User: What is the target, and where does the binder sit on it?

Advisor: The target is a FlgD/Vpr Ig-like domain-containing protein from a Marinimicrobia bacterium, possibly just one domain of it. The site consists of an exposed strand, the neighbouring sheet surface and nearby loops. All structures and outcomes here are computed predictions, untested by experiment.

User: Here are the sequences.

Target: MVSYSLPPKPPSGAFDVRFSGDWKYCNNNCEIEVLNTSGTLNFTYDLSEQVEQIWILTSMSGKSYELEDSGEITIPSEEKYFLTKKATVPISFSLHQNYPNPFNPVTNIRYDLQNNQHVTLTIYDLNGREINRLVNKNQPTGHKSTQWNATDMQGNPVSAGVYLYQIQAGAFIETRKMVLLK

Starting 70-residue minibinder: QLTPTQFAILLFNEFDDEDSEVESVRLLGKNKVRIRYIVNGRYFRLIRRFDKNGKLKEPSEEEEIDEDDD

Predicted complex (target, then binder):
């Protein structure tokens, strides 16, 4: 008697790969082995929860296929495939809302650089006092992240309250609010 | 004669009350600012321009947006 159970839902941000009843989670790079290699293979994929993320399916022979949104492809059968995320360049500069918010005492601040820039990312209190500088360096294009642990430049914990974080990357200047809890 | 930082701090202090709050302030050149703010759970984007003396110019450009809009 063969028992069957529903596979668990993949983690958020992971690509769900199913082949002949097998489950595989793919975050960045993964390998797919095919047991029956005659004829053609049909891949059905659903990336609708990974908005604007393209994945590349590459065969052992070096053929590659771009997968976006959801769909179906029929390709020559091969013994092995590789599934990777396509590297992306941000369309624009951006400063994202910190996460978590409110936070205690650690939060992550993400930002995007459309090109190479000298970046400063500075924490202020509501009186305009500079509390900390999390980033002060040249950075290449890409999606960036930094962390604040609710300490000042000397490493001392700061009080609960509202803080501002400001990015400057060339002409791009943006300020956002975050809330520290105790 | 405010720096971009001082201007942002002013906005976050002066427009943050029980019913409304500033969410983000982006500088769009020397005298133009994009402000995202919330009023009673509704999101808005406001474009403001200033003359060389720091005075607010009209007309302002305001639009209700979704939380995830730019």
């Amino acid at each position: 008697m063969v028992s069957y159970s529903l596979p668990p839902k993949p983690p958020s941000g992971a690509f769900d790969v199913r082949f002949s009843g097998d489950w595989k989670y793919c975050n960045n790079n993964c390998e797919i082995e095919v047991l029956n290699t005659s004829g053609t293979l049909n891949f059905t994929y659903d990336l609708s929860e990974q908005v604007e993320q393209i994945w590349i399916l590459t065969s052992m022979s070096g053929k590659s296929y771009e997968l976006e949104d959801s769909g179906e492809i029929t390709i020559p059968s091969e013994e092995k495939y590789f599934l990777t995320k396509k590297a992306t360049v941000p369309i624009s500069f951006s400063l994202h809302q910190n996460y978590p918010n409110p936070f205690n005492p650690v939060t992550n601040i993400r930002y995007d650089l459309q090109n190479n820039q000298h970046v400063t990312l500075t924490i202020y209190d509501l009186n305009g006092r500079e509390i900390n500088r999390l980033v002060n360096k040249n950075q290449p294009t890409g999606h960036k992240s930094t962390q604040w642990n609710a300490t000042d430049m000397q490493g001392n914990p700061v009080s609960a309250g509202v803080y501002l974080y400001q990015i400057q990357a060339g002409a791009f200047i943006e300020t956002r609010k975050m809330v520290l809890l105790k | 004669q405010l720096t971009p930082t001082q201007f942002a701090i002013l906005l976050f202090n002066e427009f943050d009350d029980e019913d409304s709050e500033v969410e983000s302030v982006r500088l769009l050149g020397k005298n133009k600012v994009r402000i995202r703010y919330i009023v009673n759970g509704r999101y808005f984007r406001l474009i403001r321009r200033f003359d060389k003396n720091g005075k607010l110019k009209e007309p302002s450009e305001e639009e209700e947006i979704d939380e995830d809009d730019d």

How do they fit together?

Advisor: The binder's first strand pairs with the target's, Val25 and Leu27 forming backbone hydrogen bonds to target Thr175 and Ile173. Its first helix lies across target Tyr124 and Leu164. Residues numbered up to 70 here are the binder's, and higher ones are the target's. Each design mutates the template, meaning the best design so far.

User: Is predicted binding better after T5I, or not?

Advisor: Better, yes, and by a large margin. Thr5, in the first helix, touches target Tyr124 and hydrogen-bonds to Gln166. Ile5 gives up that bond, keeps Tyr124 and reaches Leu164. Burying a nonpolar side chain against this aromatic and aliphatic patch probably outweighs the lost bond, even though Ile9 and Asn13 also lose contacts with a target loop. This becomes the template.

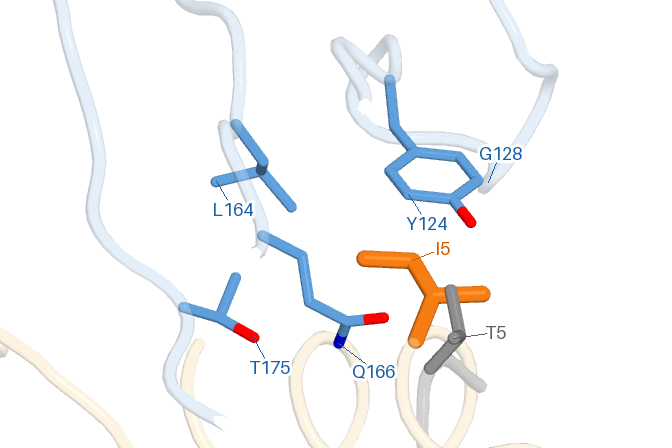
T5I near target Tyr124, Leu164 and Gln166, with the old side chain gray, the new one orange and target residues blue. Only one of the repeated predictions is pictured each time, with dashes for its possible hydrogen bonds; the discussion ignores those that don't recur across predictions.

User: Does I9W+R26W improve complementarity with the target?

Advisor: No, predicted binding worsens sharply. In the template, helix residue Ile9 touches target Leu164, while strand residue Arg26 lies against Phe172 and forms a salt bridge with Glu174. The mutant cannot be placed reliably, so its contacts are unknown. Tryptophan's bulk or the lost charge could be responsible.

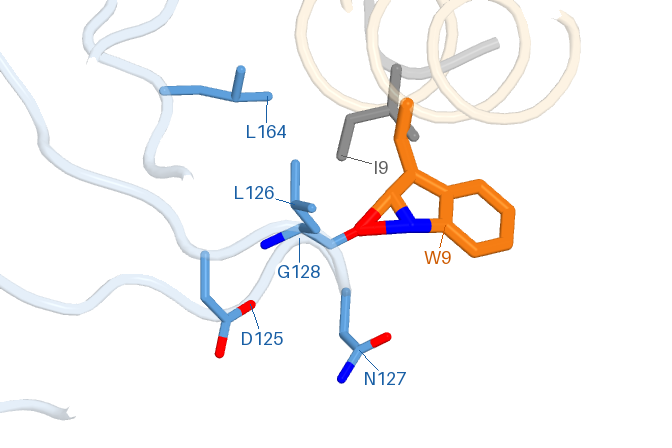
I9W with target Leu126, Asn127, Gly128 and Leu164.

User: Is binding diminished in the I5V+R26Y variant?

Advisor: Yes, greatly diminished in the prediction. Again no trustworthy arrangement emerges. Valine has less reach than Ile5 toward target Tyr124 and Leu164, and tyrosine cannot reproduce Arg26's charge pairing with Glu174. Either could matter.

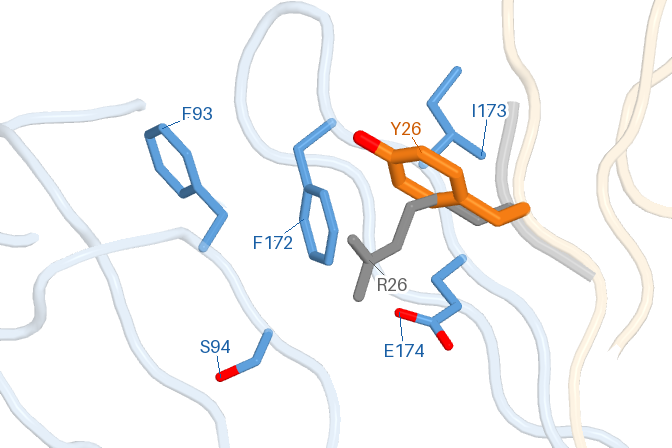
R26Y with target Phe93, Phe172 and Glu174.

User: Suppose someone swapped in F12L. Would that be an upgrade?

Advisor: No, it is predicted to be more of a wash. Phe12, in the helix, spans target Leu164, Thr175, Arg176 and Lys177. Leu12 keeps only Leu164, while Glu21 settles against Lys177. The ring's wider reach seems dispensable, and the template keeps Phe12.

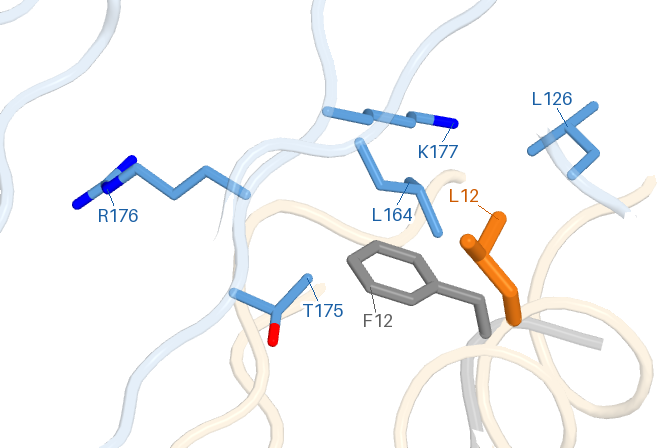
F12L with target Leu164, Thr175, Arg176 and Lys177.

User: With I5K+R42H, does the binder become less sticky?

Advisor: Yes, it is expected to be far less sticky. Lys5 leaves target Tyr124 and Leu164 for Asn127, and nearby Pro4 and Ala8 lose their contacts with Ile173 and Thr175. Position 42, in the third strand, has no stable target contact as either residue. A charge unsuited to the nonpolar patch is the likelier cause, though it isn't isolated.

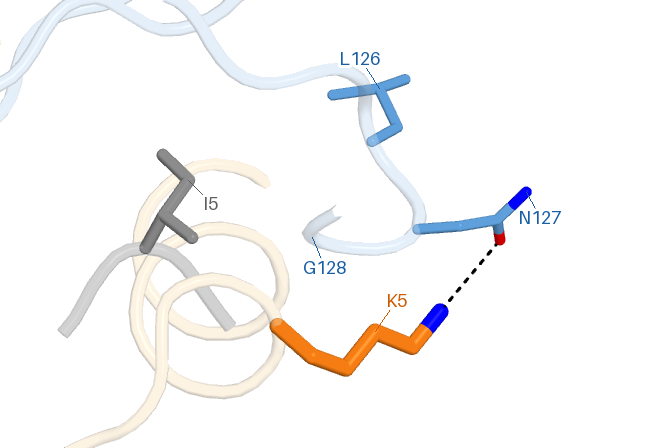
I5K near target Leu126, Asn127 and Gly128, with the old binder laid onto the new pose.

User: Sort P4L into a bin: stronger binder, weaker binder, or no change.

Advisor: A much weaker binder, as modelled. Pro4 and Leu4 both touch target Ile173, so the contacts don't explain it. Proline often suits the first turn of a helix, and its rigidity may help position this one.

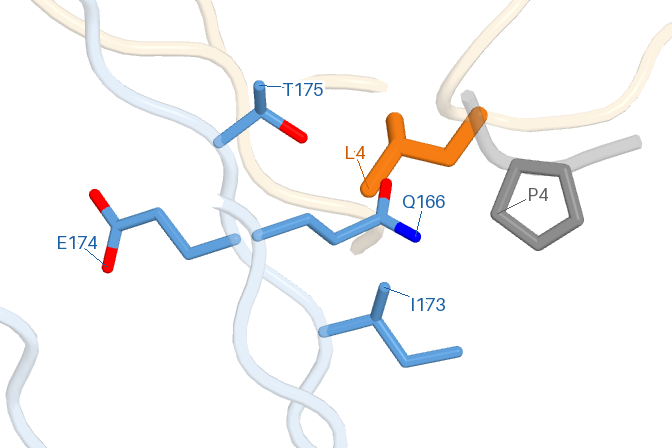
P4L with target Gln166, Ile173 and Thr175.

User: Is binding better after F12L+D16Y, or not?

Advisor: Not better; it is predicted to be far worse. Leu12 again keeps only target Leu164. Asp16, in the loop after the helix, forms a salt bridge with target Lys177, whereas Tyr16 makes no lasting contact. Since F12L alone is neutral, suspicion falls on D16Y and the lost charge pair.

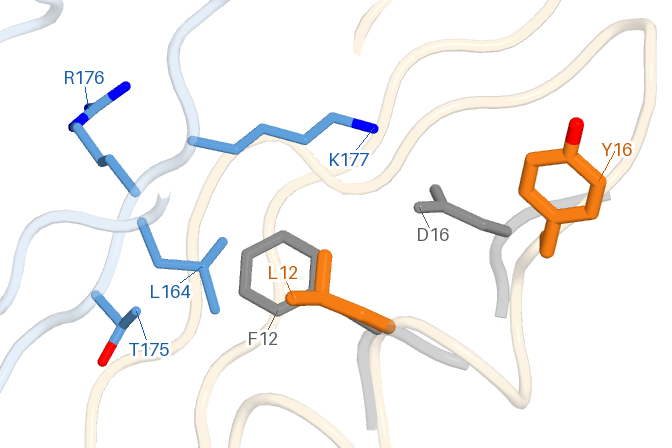
F12L+D16Y with target Leu164, Arg176 and Lys177.

User: Does L27F improve the fit to the target?

Advisor: No, computed binding is essentially unchanged. Phe27 keeps Leu27's backbone hydrogen bond and side-chain contact with target Ile173, and Ile5 picks up Gln166. The ring appears to fit without adding anything useful, so it isn't carried forward.

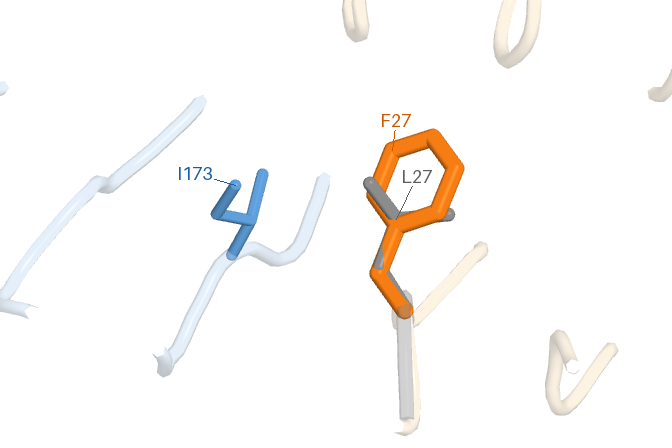
L27F beside target Ile173.

User: Is binding diminished in the D16E+P59E variant?

Advisor: No, it is predicted to be enhanced. Glu16 preserves the salt bridge to target Lys177 and, being longer, also rests against that lysine. Elsewhere, Ile9 trades Leu164 for Asn127, Phe12 loses Thr175 and Ser24 loses a hydrogen bond to Glu174. Position 59, in the fourth strand, stays clear of the target. Glu16 is the more direct explanation, but Glu59 could act through the fold or overall charge. Both join the template.

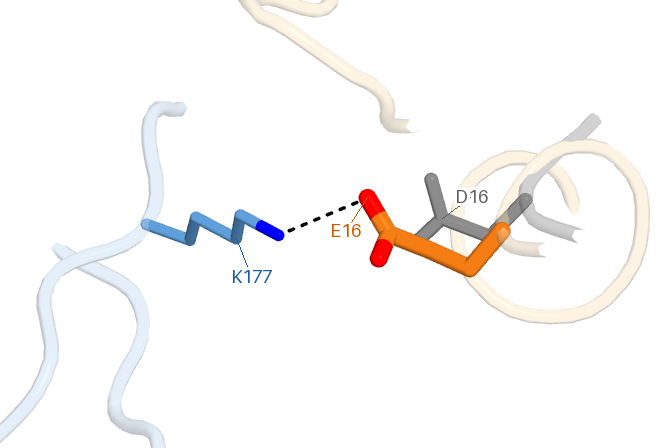
D16E beside target Lys177.

User: Would swapping in E23D be an upgrade?

Advisor: No, about even in the prediction. Glu23, in the pairing strand, only grazes the target. Asp23 forms a salt bridge with target Arg176, and Ser24 regains its bond to Glu174. These additions bring no clear benefit, perhaps because exposed polar groups are already well served by water. The template stays.

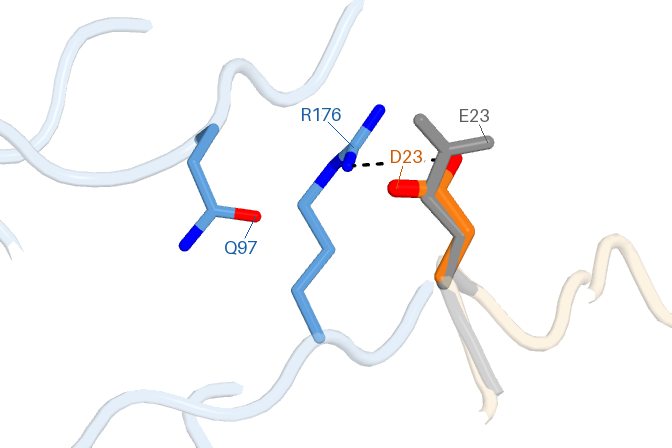
E23D with target Gln97 and Arg176.

User: Does E23D+L27M make the binder less sticky?

Advisor: No, it is expected to become stickier. Asp23 again pairs with target Arg176, and Ser24 bonds to Glu174, although binder Arg36 now sits near the like-charged Arg176. Met27 makes the same contacts with Ile173 as leucine. Since E23D alone is neutral, L27M seems to make the difference, by itself or together with Asp23. The contacts don't show why, though flexible methionine may fit more snugly. Both enter the template.

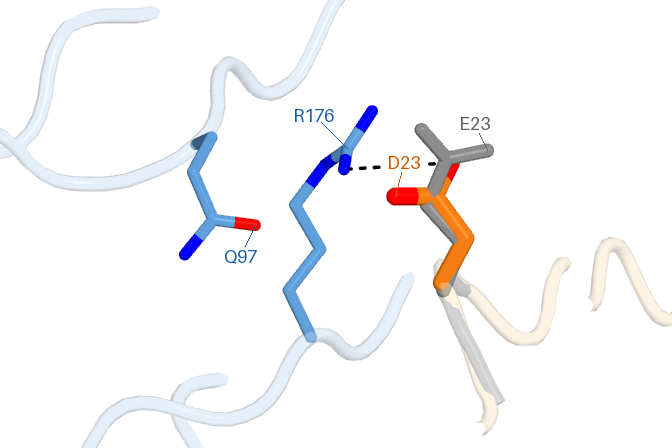
E23D with target Gln97 and Arg176.

User: Which bin does E21S go in: stronger, weaker, or no change?

Advisor: No change in predicted binding. Glu21, in the first strand, lies against target Lys177 and forms a salt bridge with it. Ser21 offers a hydrogen bond instead, and Phe12 loses touch with Arg176. That may suffice because Glu16 is still there to balance the lysine's charge. The template keeps Glu21.

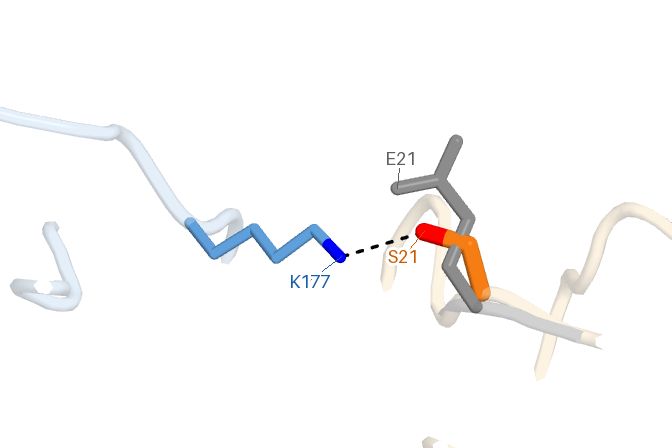
E21S beside target Lys177.

User: Is binding better after E16A+R26F, or not?

Advisor: It's far worse, by prediction. Ala16 loses target Lys177. Phe26 still covers Phe172 and Glu174 but cannot form a salt bridge, and binder Arg34 loses its bridge to Glu174 too. Added contacts from Ile9 don't compensate. The lost charge pairs are a plausible cause, with the blame impossible to divide.

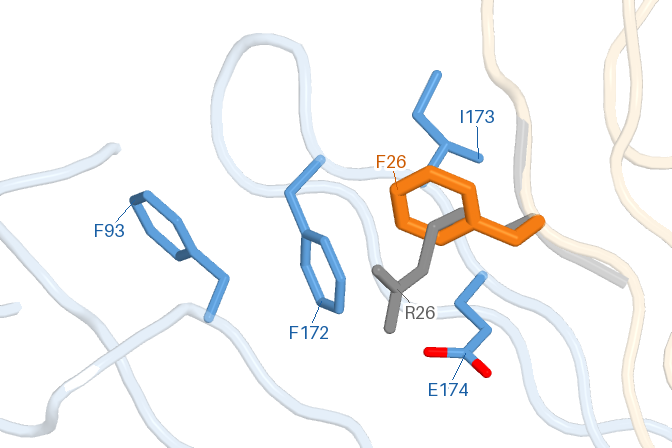
R26F with target Phe93, Phe172 and Glu174.

User: Does E16S+D23R improve complementarity?

Advisor: No, modelled binding worsens. Ser16 no longer holds target Lys177, and Arg23 replaces the salt bridge to Arg176 with a positive charge beside it. Meanwhile, binder Arg36 takes over from Arg34 at Glu174. Both mutations remove an acid facing a basic stretch of the target, so either may contribute.

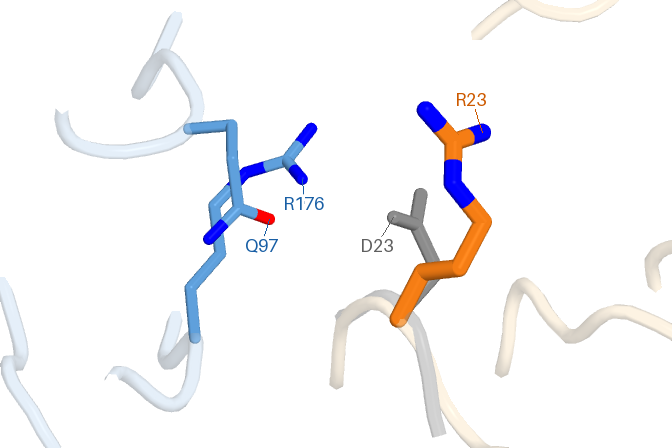
D23R with target Gln97 and Arg176.

User: Is binding diminished with R49I+K55N?

Advisor: No, it is computed to be undiminished, though no better. Position 49 in the third strand and position 55 in a loop make no steady contact with the target before or after, which probably explains the indifference. Neither mutation is kept.

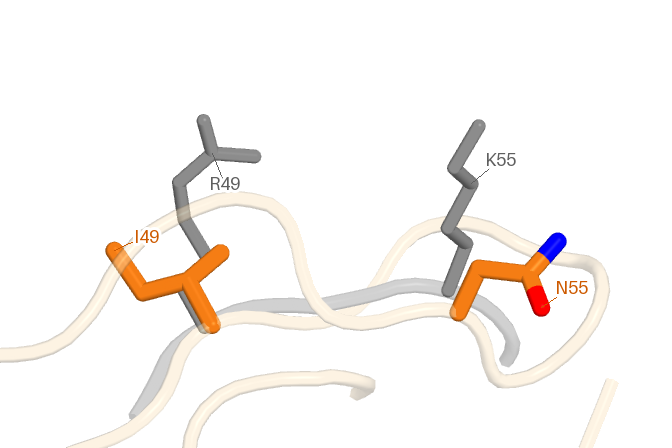
R49I+K55N, with no target residue close enough to be drawn.

User: Suppose P4L went into the current template. Would that be an upgrade?

Advisor: No, a predicted downgrade, though milder than before. Leu4 keeps proline's contact with target Ile173, while Ile5, Ile9 and Phe12 gain contacts with Gly128, Leu164 and Thr175, respectively. The extra contacts don't account for a loss, which again hints that proline's value lies in shaping the helix.

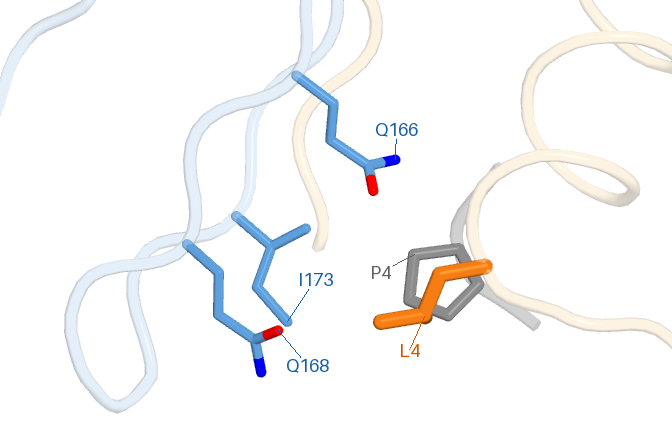
P4L with target Gln166, Gln168 and Ile173.

User: With A8P+R26Y, does the binder become less sticky?

Advisor: Yes, far less sticky as predicted. The binder shifts on the target. Pro8 still touches Thr175, as alanine does, but proline inside a helix disrupts backbone hydrogen bonding. Tyr26 stays against Phe172 and Glu174 without Arg26's salt bridge, and Arg34's bridge also disappears. Helix distortion and lost charge pairing are both plausible causes.

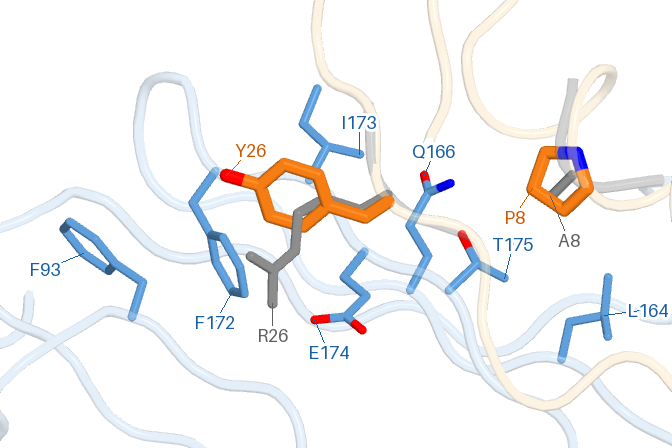
A8P+R26Y with target Phe172, Ile173, Glu174 and Thr175.

User: Sort F12W+S24Y: stronger, weaker, or no change?

Advisor: No real change is predicted. Trp12 keeps phenylalanine's contacts and adds target Thr175. In the pairing strand, Tyr24 lies against Glu174 and Arg176 as serine does, but loses the hydrogen bond to Glu174. Arg34's bridge to Glu174 goes too. The larger rings seem to be accommodated, with gains and losses possibly cancelling, and the template stays.

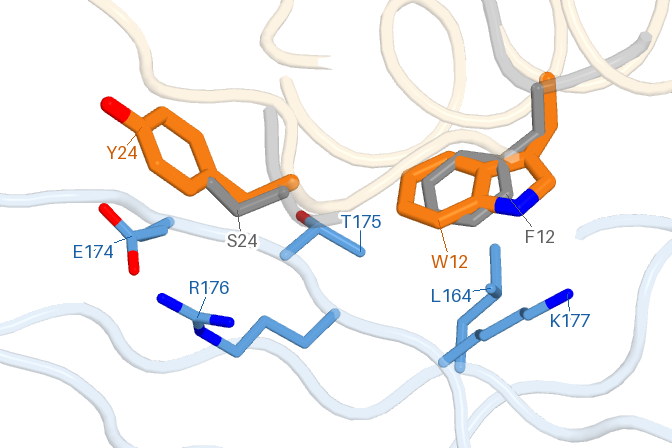
F12W+S24Y with target Leu164, Glu174, Thr175, Arg176 and Lys177.

User: Which design is best overall?

Advisor: The one carrying T5I+D16E+E23D+L27M+P59E. It is predicted to bind far better than the start, with a confidently modelled interface.

Final sequence: QLTPIQFAILLFNEFEDEDSEVDSVRMLGKNKVRIRYIVNGRYFRLIRRFDKNGKLKEESEEEEIDEDDD

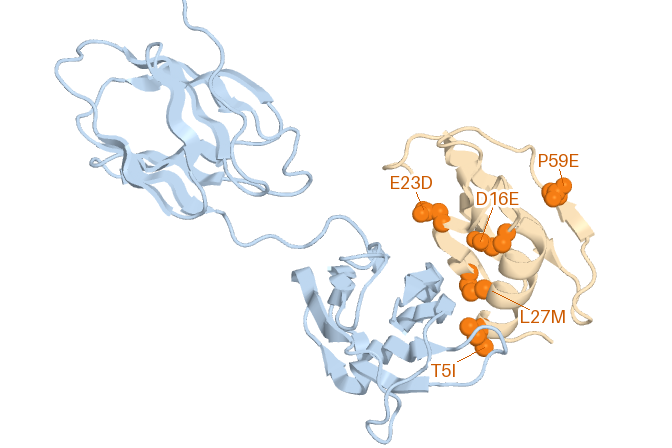
The whole final complex, with the target pale blue, the binder pale orange and side chains that differ from the start as orange spheres.

User: So what does this target want from a binder?

Advisor: The predictions favor a strand paired with target Ile173 and Thr175 through binder positions 27 and 25, alongside a helix presenting a nonpolar face. The clearest gain comes from isoleucine at 5, against target Tyr124. Proline is preferred over leucine at 4, and the best design retains Ala8 and Ile9. Position 12 accepts several hydrophobic sizes over target Leu164. Position 27 does too, with methionine favored in the company of Asp23.

Around that core, the predictions favor matching charges: an acid at 16 for target Lys177, and Arg26, supported by Arg34, for target Glu174. Every design lacking the acid at 16 or the arginine at 26 fares worse, though each carries another mutation as well. Asp23 suits target Arg176 but adds little alone, and position 21 tolerates serine.

Besides removing those charges at 16 and 26, the changes to avoid are leucine at 4 and, on the less certain evidence of paired mutations, lysine at 5, proline at 8, tryptophan at 9 and arginine at 23. Extra contacts alone do not reliably improve predicted binding.